Designing a nanobody against an Aquimarina response regulator

The starting design is a nanobody modelled against a response regulator from Aquimarina, possibly just one domain of that protein. All structures and effects on binding described here are computed, not measured.

Target sequence: MLKPINILISEDENLNFVLLQKLLQRIIKSPLNIQHAINGKEAVEFCTQDTDLILMDIEMPIMNGFDASEILKQRYPNIPIIIQTAHCSKDHRLKAKKLGCNAFLAKPIIRKDFESLVSYILPAVAAC

Starting nanobody sequence: QVQLQESGGGLVQAGGSLRLSCAASGRTSTIKIVGWFRQAPGKEREFVAAISLIDGSTKYVDSVKGRFTISRDNSKNTVYLEMNSLKPEDTAVYYCGAMKWYSTVVGDPDDYDYWGQGTQVTVSS

Predicted structure:
Amino acid sequence: MLKPINILISEDENLNFVLLQKLLQRIIKSPLNIQHAINGKEAVEFCTQDTDLILMDIEMPIMNGFDASEILKQRYPNIPIIIQTAHCSKDHRLKAKKLGCNAFLAKPIIRKDFESLVSYILPAVAAC
Amino acid sequence: QVQLQESGGGLVQAGGSLRLSCAASGRTSTIKIVGWFRQAPGKEREFVAAISLIDGSTKYVDSVKGRFTISRDNSKNTVYLEMNSLKPEDTAVYYCGAMKWYSTVVGDPDDYDYWGQGTQVTVSS
């Protein structure tokens, strides 16, 4: 049995979540466990040491993605975080970089960019 | 620590061609994006082209599309900018920059971690 890949998606819009889920299912041939957090507090609560990748939207209710990412990077420094946002200001990019996030993807997400990045970050699942 | 060195600049007549090189040394495995920028006297450094070292994808400013090609050496720490059909308005100091992280926003010089010293390109009419 292949080891399951555990991905946490923090996204408060369901259509965006479904898009990301479908993109990941297209890339990842191993068993895939996706957990959906609808705010940053849930992202912090749901993440475990077994989480392989976090897809983090910035603007979410209760706790935004930057605050959640800061906590998660302190708690799990080796779990990669990809920031995804419609707000790609310099301040947001610099903050993501300072927090140690692994990548910054401006919305709308282009399929090829997402697939290349995920395959790079999770090389054990890069099989096309 | 990454060091970048540009070469290949010079004087050329309008309509001519040049190939710029950006050679990287040091801890080059940390680089994800390489970009070319240019700066004319009295102006801001402006984006020209970038290449992702993850997958080889490229982006260009509209004014150079079809005339300039960014590429990389297969074995290497070298990125090229092939400039064809050069115009006087292409005259500038050309800089290569390197980014240690992946971003789909590549046109802001403030996102780049390392810079070369620049190479002058002068296009005469």
């Amino acid at each position: 049995m292949l080891k399951p890949i555990n991905i946490l998606i923090s996204e408060d819009e369901n259509l965006n979540f479904v898009l990301l889920q479908k993109l990941l299912q297209r890339i990842i041939k191993s068993p895939l466990n996706i957990q959906h957090a609808i705010n940053g507090k849930e992202a912090v609560e749901f993440c475990t040491q077994d989480t392989d990748l976090i897809l983090m939207d910035i603007e979410m209710p209760i706790m935004n993605g930057f605050d959640a990412s800061e906590i998660l990077k302190q708690r799990y420094p080796n779990i990669p975080i990809i920031i995804q946002t419609a707000h790609c200001s310099k301040d947001h990019r610099l903050k993501a970089k300072k927090l140690g996030c692994n990548a910054f993807l401006a919305k709308p997400i282009i399929r090829k960019d997402f697939e290349s990045l995920v395959s790079y970050i999770l090389p054990a699942v890069a099989a096309c | 620590q990454v060091q970048l060195q540009e070469s290949g600049g010079g004087l050329v007549q309008a309509g001519g061609s040049l190939r710029l090189s950006c050679a990287a040394s040091g801890r080059t495995s940390t680089i994800k994006i390489v970009g070319w920028f240019r700066q004319a006297p009295g102006k801001e450094r402006e984006f020209v082209a970038a290449i992702s070292l993850i997958d080889g994808s490229t982006k260009y400013v509209d004014s150079v599309k079809g005339r300039f090609t960014i590429s990389r050496d297969n074995s290497k720490n070298t990125v090229y900018l092939e400039m064809n059909s050069l115009k006087p308005e292409d005259t500038a100091v050309y800089y290569c920059g390197a980014m240690k992280w992946y971003s789909t926003v590549v046109g802001d010089p403030d996102d780049y971690d390392y810079w070369g010293q620049g190479t002058q390109v002068t296009v005469s009419s």

Residues are numbered sequentially along each chain, without an antibody numbering scheme.

The binder's CDR3 loop makes most of the contact. Its Tyr102 and Thr104 form backbone hydrogen bonds with Phe104 on a target strand, while its Trp101 lies between that strand and a helix. The binder's Asp108, Asp110, Asp111 and Asp113 face the target's basic Lys90, Arg93 and Lys97. Binder residues Lys32 in CDR1 and Ile54 and Asp55 in CDR2 meet another target helix around Ser116 and Tyr120. This design begins as the current lead.

Trial 1. What happens when the binder's CDR3 takes the replacements D111Y and D113E?

Prediction: The variant ranks far worse. In the current lead, binder Asp111 forms a salt bridge with target Arg93, and binder Asp113 forms one with target Lys97. Tyrosine removes one charge and glutamate extends the reach of the other. Either could disturb the pairing, but the model cannot place the variant reliably.

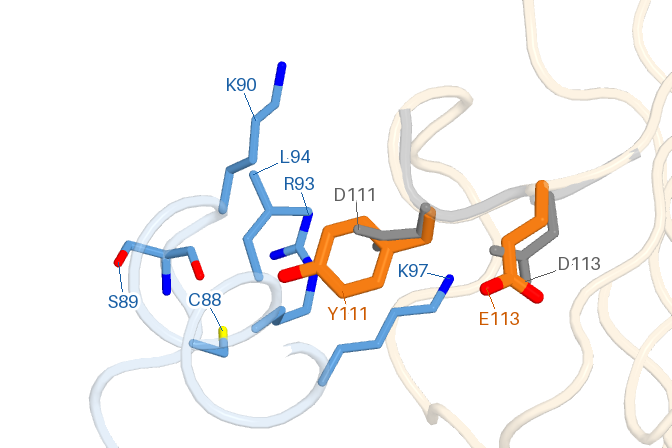
D111Y and D113E, laid onto the earlier design's pose near target Lys90, Arg93 and Lys97, with old side chains gray, new ones orange and target residues blue. These views use one predicted model apiece and draw its polar contacts as dashes; the text counts only contacts that most of the models share.

Trial 2. How does Y102H alone fare in CDR3?

Prediction: It comes out far behind, with no dependable pose. Binder Tyr102 rests against the target's Ala103, Leu105 and Leu117. Histidine is smaller and more polar, so it probably suits this hydrophobic patch poorly.

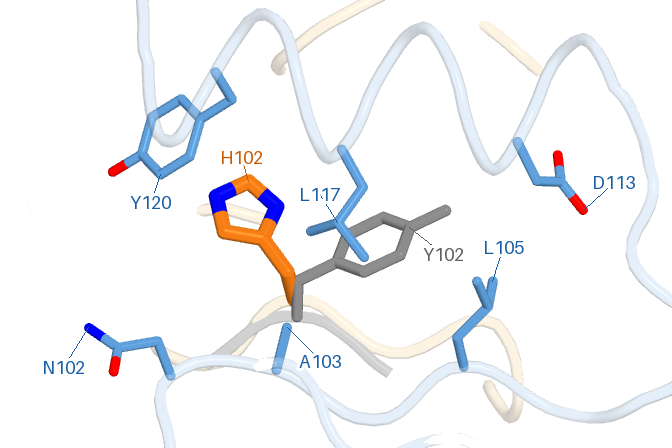
Y102H beside target Ala103, Leu105 and Leu117.

Trial 3. What follows from D108K with D110N, both in CDR3?

Prediction: By the model, binding becomes far less likely, and the pose is uncertain. Binder Asp108 pairs with target Lys90 and Arg93, and binder Asp110 with Lys90. Reversing one charge and neutralizing the other plausibly turns attraction into repulsion.

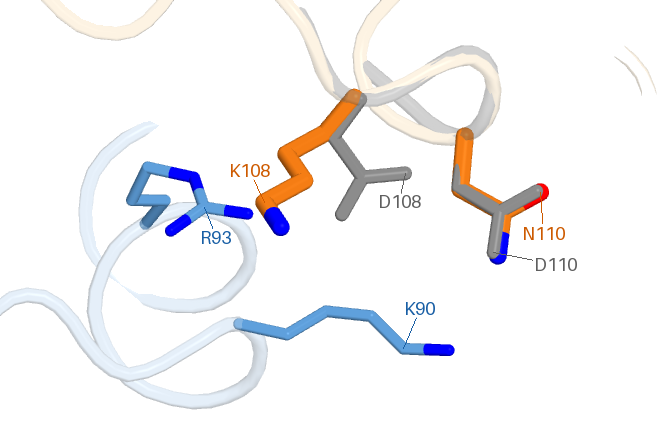
D108K and D110N near target Lys90 and Arg93.

Trial 4. Where does the CDR3 pair W101Q and T104L rank?

Prediction: It ranks far below the current lead. Binder Trp101 spreads across target Arg93, Ala96, Lys97, Ala103 and Phe104, a surface that slender, polar glutamine would struggle to cover. Leucine also removes the hydroxyl of binder Thr104, which hydrogen-bonds to the backbone of target Ala106. No reliable pose emerges, and the two effects cannot be separated.

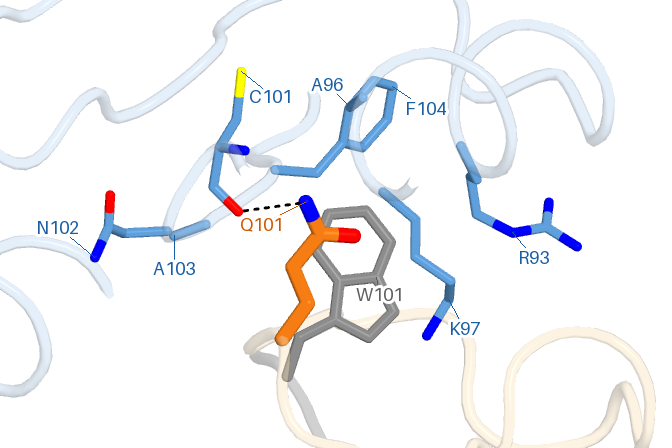
W101Q among target Arg93, Ala96, Lys97, Ala103 and Phe104.

Trial 5. What does T104W do by itself?

Prediction: The ranking is about unchanged, and the current lead stays. Binder Thr104 bonds with target Phe104 and Ala106 and touches target Leu105 and Asp113, whereas tryptophan keeps no consistent contact. Elsewhere, binder Ser29 gains a hydrogen bond to target Tyr120 and binder Tyr102 gains one to target Asn102, while binder Asp55 leaves target Ser116. The interface seems to shift, with gains offsetting losses.

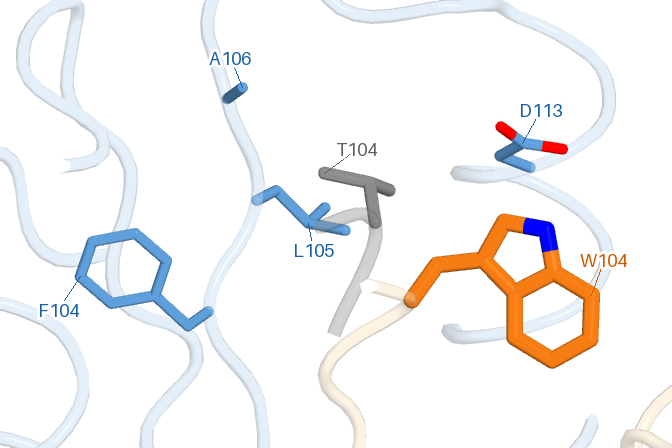
T104W near target Phe104, Leu105, Ala106 and Asp113.

Trial 6. How do the CDR3 neighbours Y102E and S103T perform together?

Prediction: They fall far behind, and the model settles on no trustworthy pose. Glutamate brings a charge to the hydrophobic patch that binder Tyr102 covers, which is a likely cost. Binder Ser103 only grazes target Arg93 and Phe104, and the effect of threonine cannot be read from this pair.

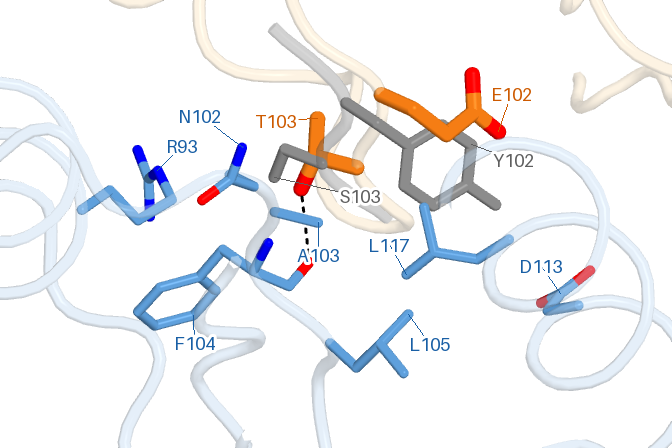
Y102E and S103T near target Arg93, Phe104, Leu105 and Leu117.

Trial 7. What if the binder carries D111T with D113E?

Prediction: This variant is far less likely to bind, by the model, and cannot be positioned with confidence. Threonine, like tyrosine, cannot keep the salt bridge from binder position 111 to target Arg93. That loss could explain both this result and trial 1, but so could the shared D113E.

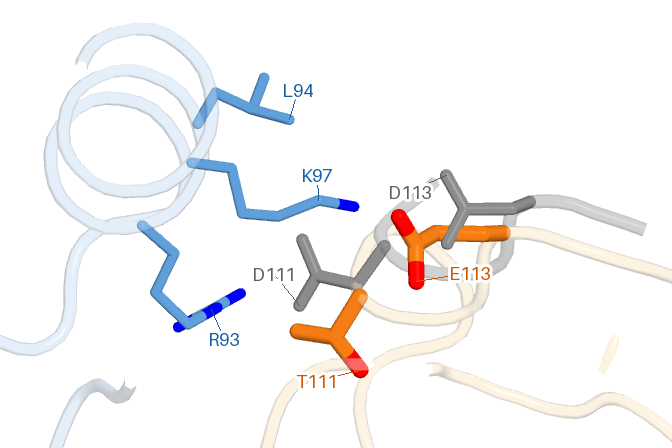
D111T and D113E near target Arg93, Leu94 and Lys97.

Trial 8. What is the effect of Y102F combined with T104L?

Prediction: The pair ranks far worse and yields no reliable pose. Phenylalanine keeps the ring of binder Tyr102 but drops its hydroxyl, while leucine puts a larger, nonpolar group beside the target strand. Since T104L also appears in trial 4, this does not show that the tyrosine hydroxyl is needed.

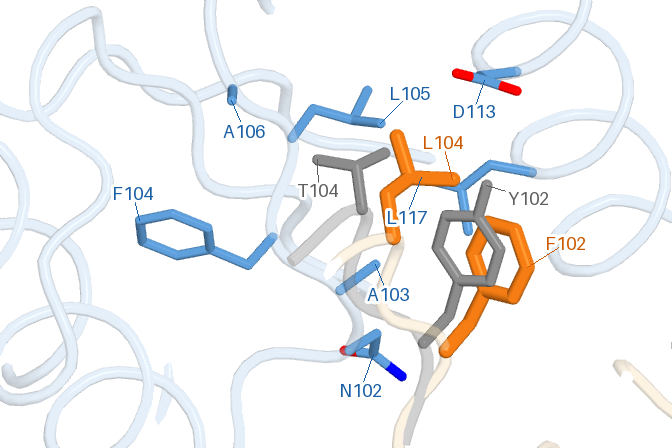
Y102F and T104L near target Phe104, Leu105, Ala106 and Leu117.

Trial 9. How does I54T in CDR2 fare alongside D110I in CDR3?

Prediction: The variant comes out behind. Binder Ile54 touches target Ser116 and Tyr120, but the smaller threonine keeps only Tyr120. Binder Ile110 lies against target Lys90 and Leu94, without aspartate's salt bridge to Lys90. The added nonpolar contact apparently does not make up for these losses.

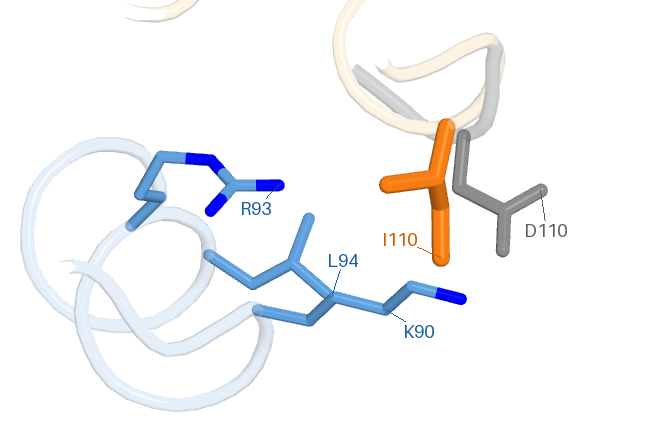
D110I beside target Lys90, Arg93 and Leu94.

Trial 10. What comes of D55E in CDR2?

Prediction: It ranks about level with the current lead, which is kept. Binder Asp55 hydrogen-bonds to target Ser116. Glutamate still touches that serine, but loses the bond and sits near the like charge of target Asp113. The even result suggests that this hydrogen bond contributes little on balance.

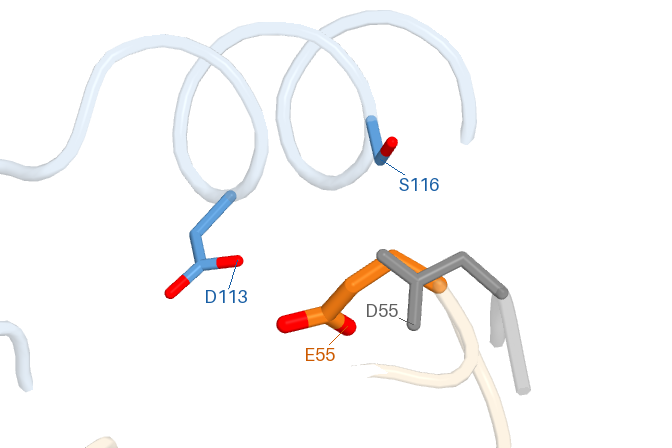
D55E near target Asp113 and Ser116.

Trial 11. How does the binder respond to D55I with S103T?

Prediction: It ranks better, and both replacements enter the current lead. Binder Ile55 gives up the hydrogen bond to target Ser116 but rests against both that serine and target Asp113, with no charge to repel the latter. Where binder Ser103 makes only glancing contact, Thr103 lies against target Phe104 and hydrogen-bonds to its backbone. Either change could account for the gain, which comes despite binder Lys32 losing contact with target Tyr120.

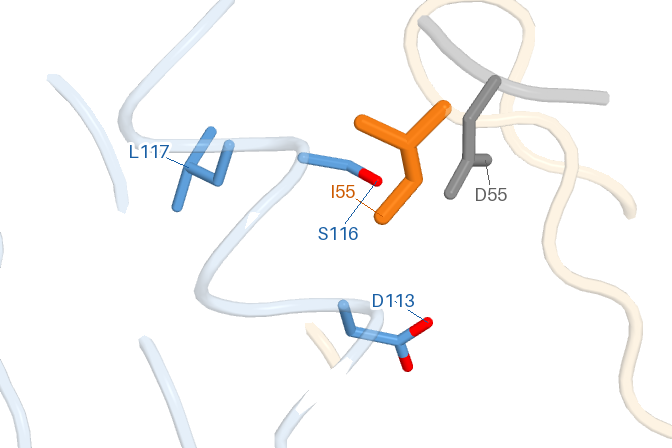
D55I beside target Asp113, Ser116 and Leu117.

Trial 12. What does the single CDR3 replacement D113N do?

Prediction: The ranking hardly moves, so the current lead keeps its aspartate. The salt bridge from binder Asp113 to target Lys97 disappears, and asparagine finds no lasting partner. This charge pair appears dispensable here.

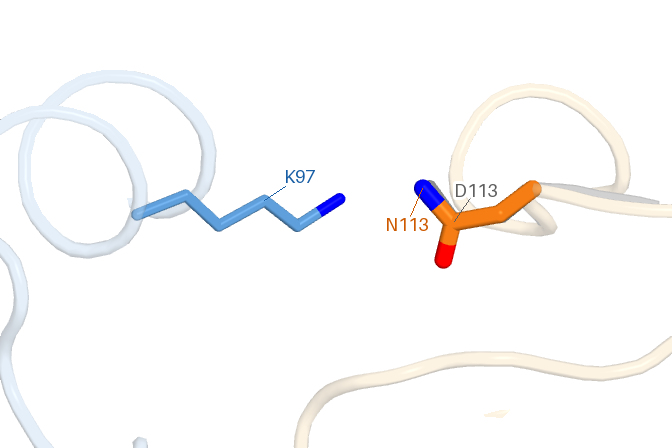
D113N near target Lys97.

Trial 13. Where do S57N in CDR2 and T104Y in CDR3 leave the design?

Prediction: They leave it far behind, without a credible pose. Binder Ser57 only brushes target Asp113, while binder Thr104 bonds to the target strand. Tyrosine might crowd that strand, but the even larger tryptophan is tolerated in trial 5, so bulk alone does not explain the result.

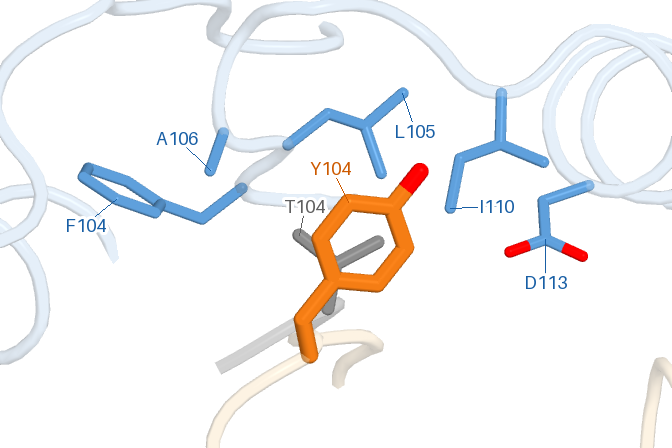
T104Y near target Phe104, Leu105, Ala106 and Asp113.

Trial 14. What results from M99I with T103S in CDR3?

Prediction: Binding is less likely, by the model. Binder Met99 has no regular partner, and isoleucine only skims target Lys97. Going back to serine at binder position 103 loses the hydrogen bond and close fit with target Phe104. Threonine's methyl group may help seat the side chain, though M99I could share the cost.

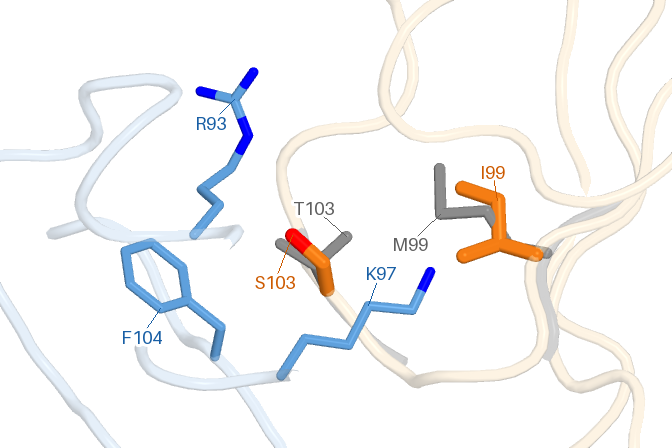
T103S and M99I near target Arg93, Lys97 and Phe104.

Trial 15. How does the CDR3 combination of T103N and D110L compare?

Prediction: It ranks worse. Binder Asn103 still touches target Phe104 but lacks threonine's hydrogen bond to it. Binder Leu110 stays against target Lys90 without a salt bridge, and binder Asp108 loses its bridge to that lysine too. Polar pairing is lost at both sites, and either loss may matter.

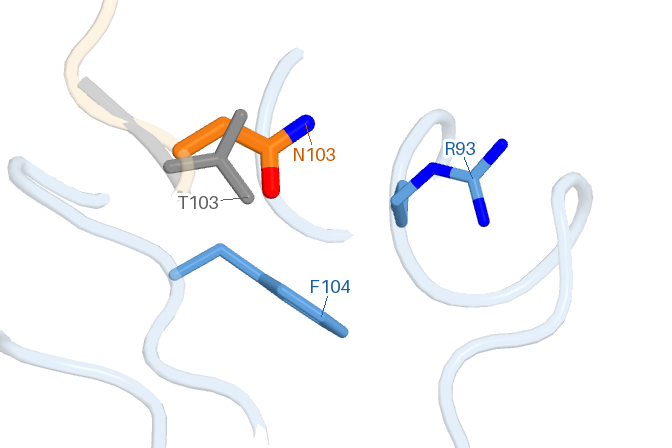
T103N beside target Arg93 and Phe104.

Trial 16. What happens with I55G alone in CDR2?

Prediction: The variant comes out ahead and becomes the current lead. Binder Ile55 lies against target Asp113 and Ser116, whereas glycine only grazes target Lys112 and Ser116. Its neighbours gain, however: binder Ile54 makes new contact with target Ser116 and Leu117, and binder Lys32 returns to target Tyr120. Removing the side chain probably gives the loop room or flexibility to settle against the helix.

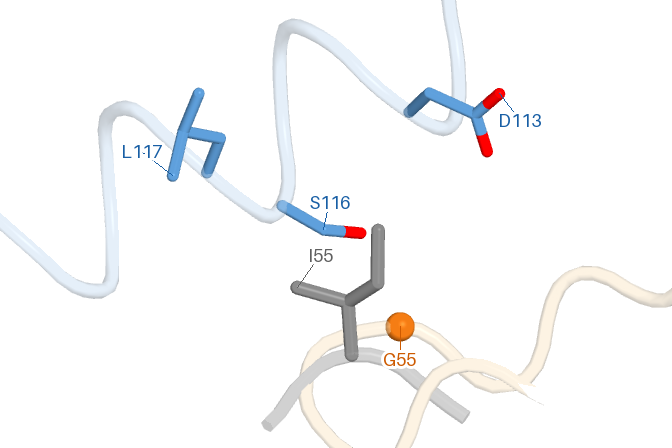
I55G near target Asp113, Ser116 and Leu117.

Trial 17. How does W101T fare by itself in CDR3?

Prediction: It falls behind the current lead. Binder Trp101 covers target Arg93, Ala96, Lys97, Ala103 and Phe104 and hydrogen-bonds to the backbone of target Cys101. Threonine makes only faint contact, and binder Val105 also loses touch with target Phe104. The broad indole ring seems to fill a space that a small side chain cannot.

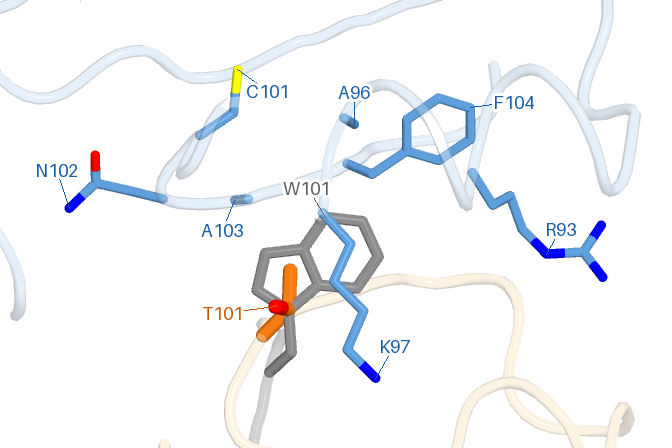
W101T among target Arg93, Lys97, Cys101, Ala103 and Phe104.

Trial 18. What do I54V in CDR2 and T104S in CDR3 do together?

Prediction: By the model, they make binding less likely. Binder Val54 keeps target Ser116 and Tyr120 but no longer reaches target Leu117. Binder Ser104 preserves threonine's hydrogen bonds and adds contact with target Leu105, yet binder Thr103 and Val105 lose their packing against target Phe104. Each replacement removes just a methyl group's worth of bulk, and together they appear to loosen the fit.

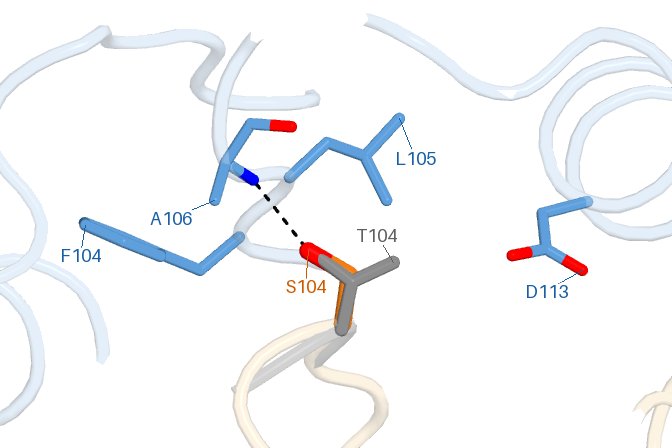
T104S beside target Phe104, Leu105, Ala106 and Asp113.

The best design overall is the one from trial 16. It differs from the start by D55G and S103T and ranks far better, with a confidently predicted interface.

Final nanobody sequence: QVQLQESGGGLVQAGGSLRLSCAASGRTSTIKIVGWFRQAPGKEREFVAAISLIGGSTKYVDSVKGRFTISRDNSKNTVYLEMNSLKPEDTAVYYCGAMKWYTTVVGDPDDYDYWGQGTQVTVSS

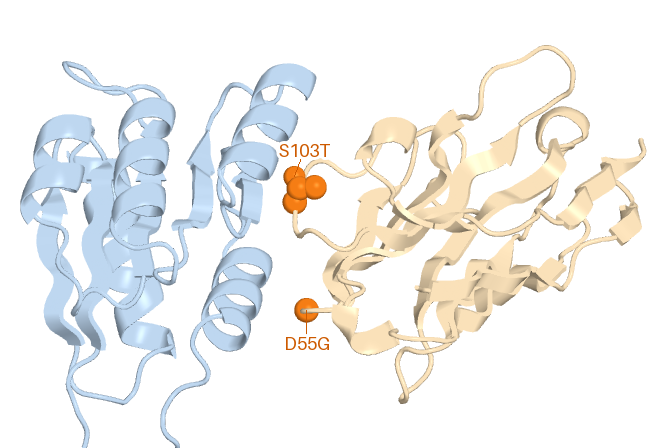
The whole final complex, with the target pale blue, the binder pale orange and the side chains that differ from the start shown as orange spheres.

For this target, the predictions favor a CDR3 that pairs with the strand at target Phe104 and covers the nonpolar surfaces beside it. Single replacements support the large aromatic side chains of binder Trp101 and Tyr102. Threonine looks suitable at binder positions 103 and 104, where it hydrogen-bonds to the target backbone, although position 103 is never changed alone and tryptophan at 104 is tolerated.

Facing target Lys90 and Arg93, the predictions favor keeping acidic residues at binder positions 108, 110 and 111, on evidence from paired replacements. The charge at binder position 113 seems optional. Against the target helix bearing Ser116, Leu117 and Tyr120, they favor the hydrophobic reach of binder Ile54 with glycine next to it at 55. In that arrangement, binder Lys32 hydrogen-bonds to target Tyr120 and binder Ser57 to target Asp113.

By the same predictions, the changes to avoid are small or polar replacements for the two aromatic residues, neutral or positive groups opposite target Lys90 and Arg93, and side chains at binder position 55 that may hold neighbouring residues away from the helix.